Q: A surface of strands and loops, mixing hydrophobic side chains with polar and charged groups, poses a chemical problem: a binder must displace water and make up for the hydrogen bonds lost with it. How can a nanobody do that on this DUF1508 domain-containing protein from Flavobacteriaceae?

The target is: MALFKIFVDKKGLYHFLLKSDSKHIVFISVGFSTKTNCLKHIQTVKRNSVNDQAYSRLKSNYGNPYFKFRKIRTDETIGISELFLNRSVMERKIQEIKQSAVHAHIDKLTYTI

The starting nanobody is: EVQLVESGGGVVQPGGSLRLSCAASGFTISPIRLYWYRQAAGIERELIASISSDGETEYVDSVKGRFTISRDNSENTMYLQMNSLRAEDTGLYYCTAHSGWLALLGLGDGDDYWGQGTLVTVSS

A: Changing one side chain at a time offers clues. Every structure and effect on binding described here comes from computation, not experiment. Each variant is made from the best design so far and compared with it. Numbering runs sequentially along each chain, not by an antibody scheme.

Q: What does D112→F do in the binder's CDR3 loop?

A: The predicted effect is negative. The aspartate hydrogen-bonds to target N61, whereas phenylalanine lies against target S60, Y62 and L83. The added packing apparently does not repay the lost polar contact, so D112 stays.

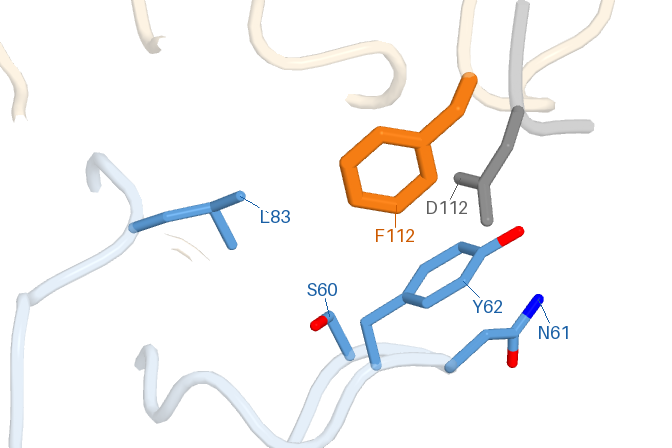
D112→F is shown near target S60, N61, Y62 and L83, with the old side chain gray, the new one orange and target residues blue. The close-ups each come from a single predicted structure, whose polar contacts are dashed; a bond that most other predictions lack is treated as absent in the text.

Q: What about Y35→R in CDR1?

A: This variant scores far below the starting design. Tyrosine rests against target L83 and hydrogen-bonds to its backbone. A flexible, charged arginine may be a poor substitute beside that leucine, but its modelled placement is too uncertain to describe any contacts.

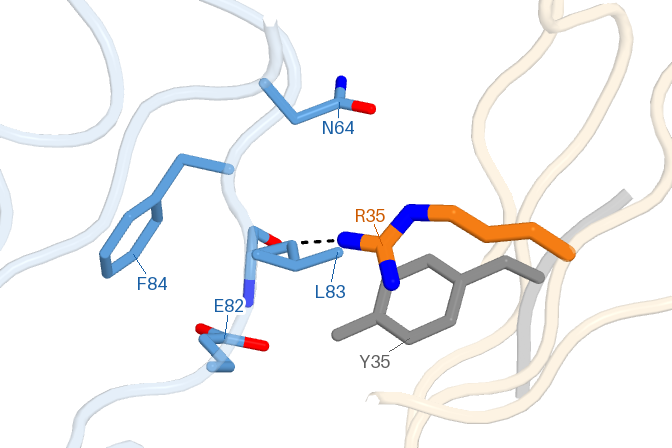
Y35→R is shown with target N64, E82, L83 and F84.

Q: And reversing a charge in CDR2, with D54→R?

A: That is predicted to be deleterious. Both side chains touch target K23, but arginine forfeits the salt bridge to target K19, and binder S52 loses contact with target H24. A positive charge probably sits poorly near two lysines.

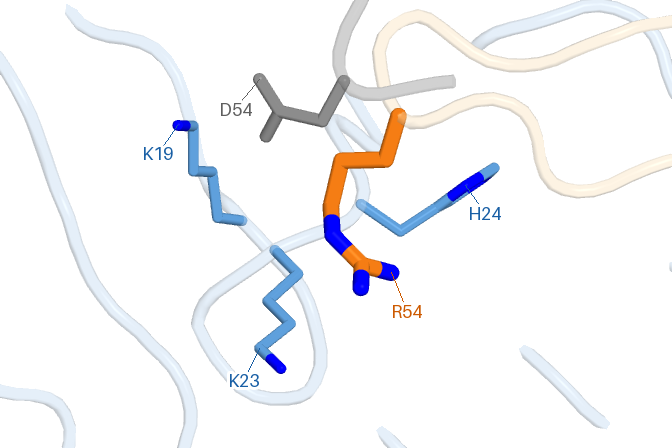
D54→R is shown with target K19, K23 and H24.

Q: How does L105→F in CDR3 fare?

A: It gives a poorer predicted binder. Phenylalanine keeps the leucine's contacts with target F7 and I113 and adds target I28, so the contacts alone do not explain the decline. Leucine is retained.

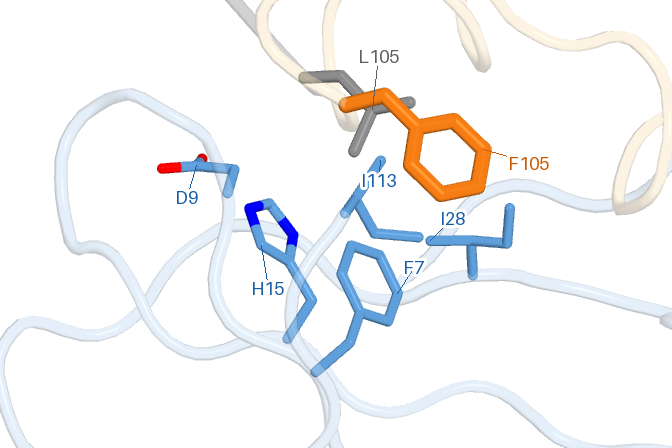
L105→F appears beside target F7, D9, H15, I28 and I113.

Q: What happens with I32→L in CDR1?

A: The predicted effect is positive, and this variant becomes the best design so far. Neither side chain makes a consistent contact with the target. Moving the side chain's branch point might alter how CDR1 settles against the nanobody, but that is conjecture.

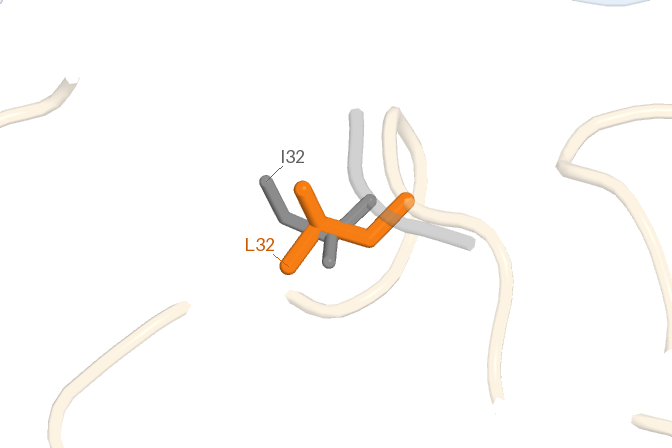
I32→L is shown with no target residue close enough to draw.

Q: With L32 in place, what does Y35→F do in CDR1?

A: It scores below the best design so far. The ring still meets target L83, but without the hydroxyl it cannot hydrogen-bond to that residue's backbone. Binder L47 also loses contact with target N64. The hydroxyl appears to contribute, and tyrosine stays.

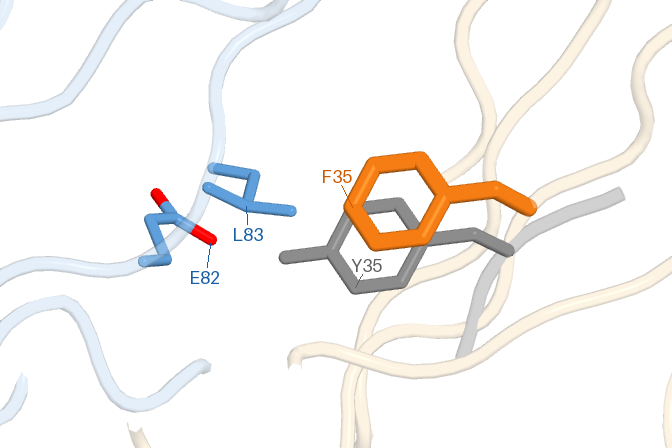
Y35→F is shown with target E82 and L83.

Q: What about P31→I, also in CDR1?

A: This change is predicted to be strongly beneficial and is carried forward alongside L32. Proline touches only target I113, while isoleucine reaches target F7 and I25 as well. Binder H98 also gains contacts with target Y66 and I80. The branched side chain probably fills this hydrophobic patch more fully, and removing proline's backbone constraint may help the interface settle.

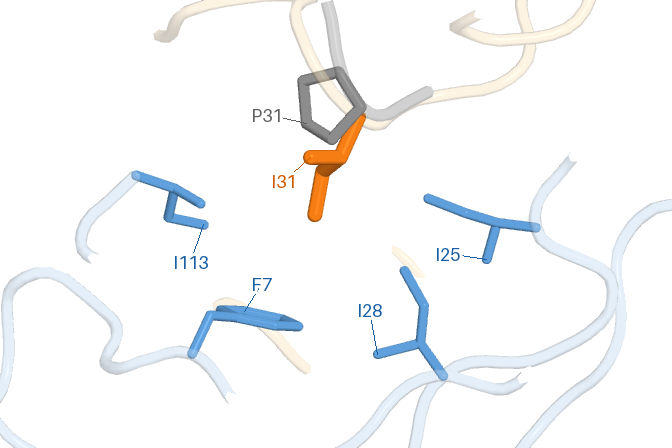
P31→I appears among target F7, I25, I28 and I113.

Q: How does L105→K in CDR3 compare?

A: The variant is a much poorer predicted binder. Leucine sits against target F7, whereas lysine only grazes target D9 and K10. Binder L104 loses its contact with target I28, and binder D112 and W114 lose their hydrogen bonds to target N61 and Y62, respectively. Trading a hydrophobic contact for a charge seems to unsettle the loop more widely.

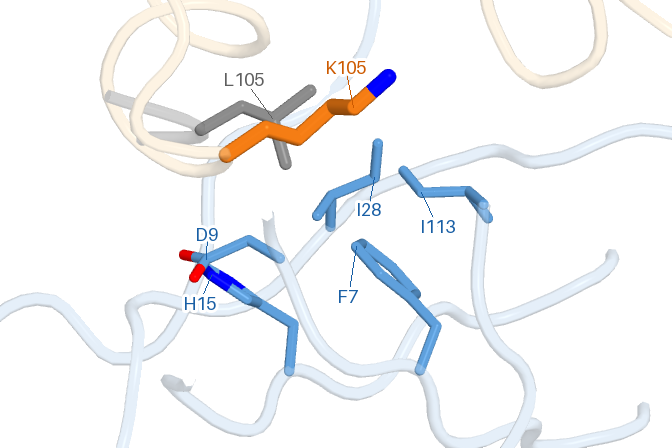
L105→K is shown with target F7, D9, H15, I28 and I113.

Q: And Y35→A in CDR1?

A: Its predicted effect is strongly negative. Alanine keeps neither the packing nor the backbone hydrogen bond with target L83. Binder Y37 picks up target Y62, but binder H98 loses target Y66 and I80. Together with the milder loss for phenylalanine, this suggests that both ring and hydroxyl matter.

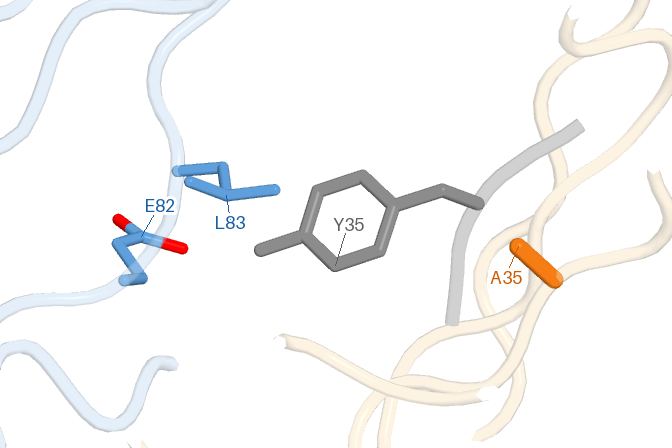
Y35→A appears beside target E82 and L83.

Q: What does E56→N do in CDR2?

A: It is predicted to be neutral. Asparagine still lies against target H24 but lacks the glutamate's hydrogen bond to it. That bond and the negative charge seem to add little here. With no clear gain, E56 stays.

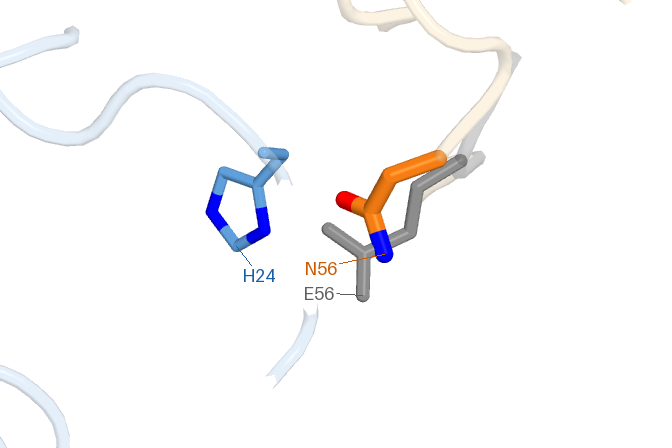
E56→N is shown with target H24.

Q: What about W101→V in CDR3?

A: It scores about level with the best design so far. Tryptophan covers target I25, F27, I28, I80, S81 and E82 and hydrogen-bonds to the backbone of I80 and S81, while valine only brushes target I28, I80 and S81. Binder I31 gains target I28, but binder H98 loses target I80, and target H24 loses its contact with binder S52 and its hydrogen bond with binder E56. The contacts do not explain why so much loss costs so little. W101 is kept.

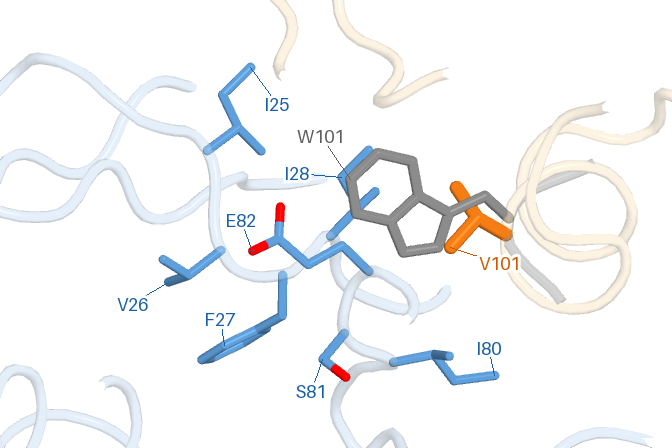
W101→V appears among target I25, F27, I28, I80, S81 and E82.

Q: How does D112→S in CDR3 fare?

A: The change is predicted to be deleterious. Serine makes only glancing contact with target N61, where aspartate forms a hydrogen bond, and binder W114 loses its hydrogen bond to target Y62. Polarity alone seems insufficient, perhaps because serine is too short.

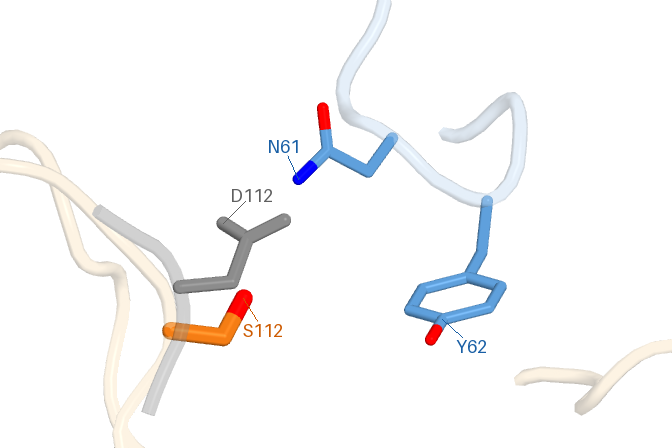
D112→S is shown with target N61 and Y62.

Q: And W101→F in the same loop?

A: This variant scores far below the best design so far. Phenylalanine retains most of the tryptophan's packing but loses target I25 and the backbone hydrogen bonds to target I80 and S81. Binder H98 also loses target I80 and E82. Valine lacks those hydrogen bonds too and is predicted to be neutral, so neither their loss nor smaller size accounts for this result alone.

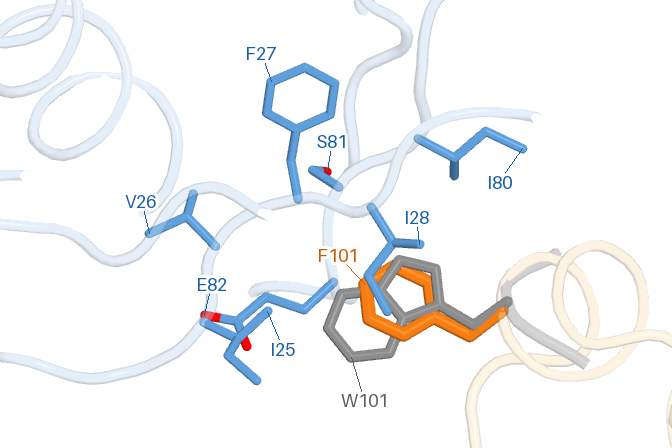
W101→F is shown with target I25, F27, I28, I80, S81 and E82.

Q: What happens with H98→Y in CDR3?

A: The predicted effect is strongly negative. Histidine nestles among target Y66, I80, E82 and L83 and hydrogen-bonds to the backbone of target S81. Tyrosine keeps only the I80 and L83 contacts. Its longer side chain probably cannot place a polar group where the compact imidazole does.

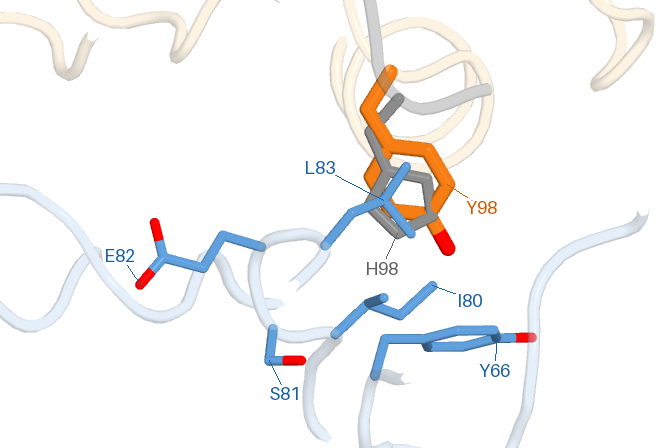
H98→Y appears among target Y66, I80, S81, E82 and L83.

Q: What does I31→G do in CDR1?

A: It makes a much poorer predicted binder. The isoleucine's packing against target F7, I25 and I113 shrinks to a faint touch on I25. Binder W101 gains target V26, but binder H98 loses target Y66 and I80. Glycine also lacks proline's ring, so isoleucine's advantage probably owes more to hydrophobic bulk than to backbone freedom.

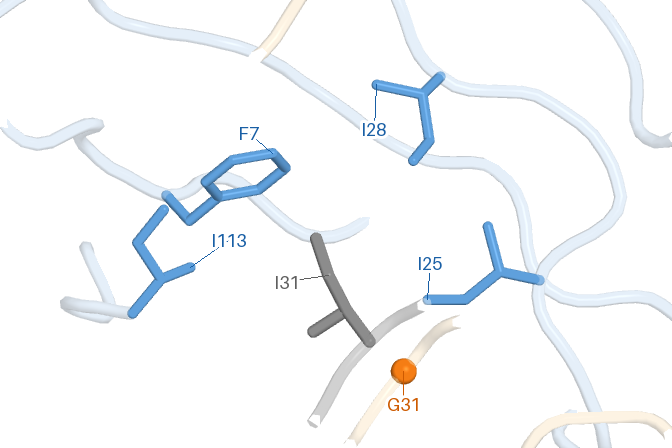
I31→G is shown with target F7, I25, I28 and I113.

Q: How about D112→P in CDR3?

A: It scores below the best design so far. Proline only skims target N61 and makes no hydrogen bond to it. Phenylalanine, serine and proline differ widely, yet all lose that bond and fare worse, which points to it as the likely common cause.

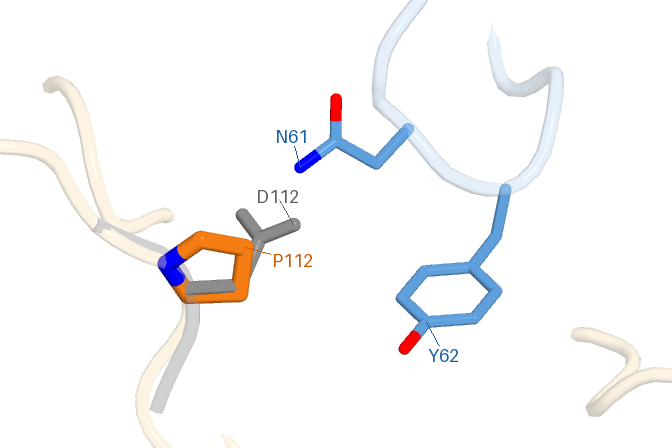
D112→P appears beside target N61 and Y62.

Q: Which design is best overall?

A: The one carrying P31→I + I32→L. It is a far better predicted binder than the starting nanobody, and its interface is modelled with confidence.

Its sequence is: EVQLVESGGGVVQPGGSLRLSCAASGFTISILRLYWYRQAAGIERELIASISSDGETEYVDSVKGRFTISRDNSENTMYLQMNSLRAEDTGLYYCTAHSGWLALLGLGDGDDYWGQGTLVTVSS

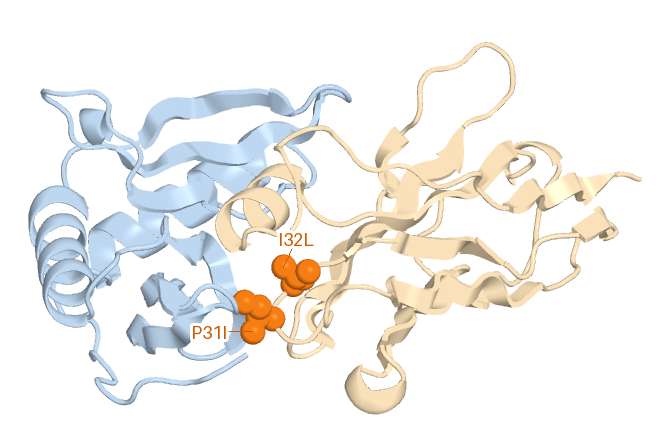
The whole final complex is shown with the target pale blue, the binder pale orange and the side chains from P31→I + I32→L as orange spheres.

Q: What does this target want from a binder?

A: The predictions favor well-fitted hydrophobic side chains combined with hydrogen bonds to the target's backbone. In CDR1, that means isoleucine at 31 against target F7, I25 and I113, leucine at 32 despite its lack of steady contact, and tyrosine at 35 offering both ring and hydroxyl to target L83. In CDR3, they favor histidine at 98 for the backbone of target S81, leucine at 105 against target F7, and aspartate at 112 for target N61.

Binder position 56 accepts glutamate or asparagine, and 101 accepts tryptophan or valine but not phenylalanine. The predictions argue against stripping the side chain from binder position 31 or 35, placing a positive charge at 35, 54 or 105, and introducing larger aromatic side chains at 98, 105 or 112, even where they touch more of the target.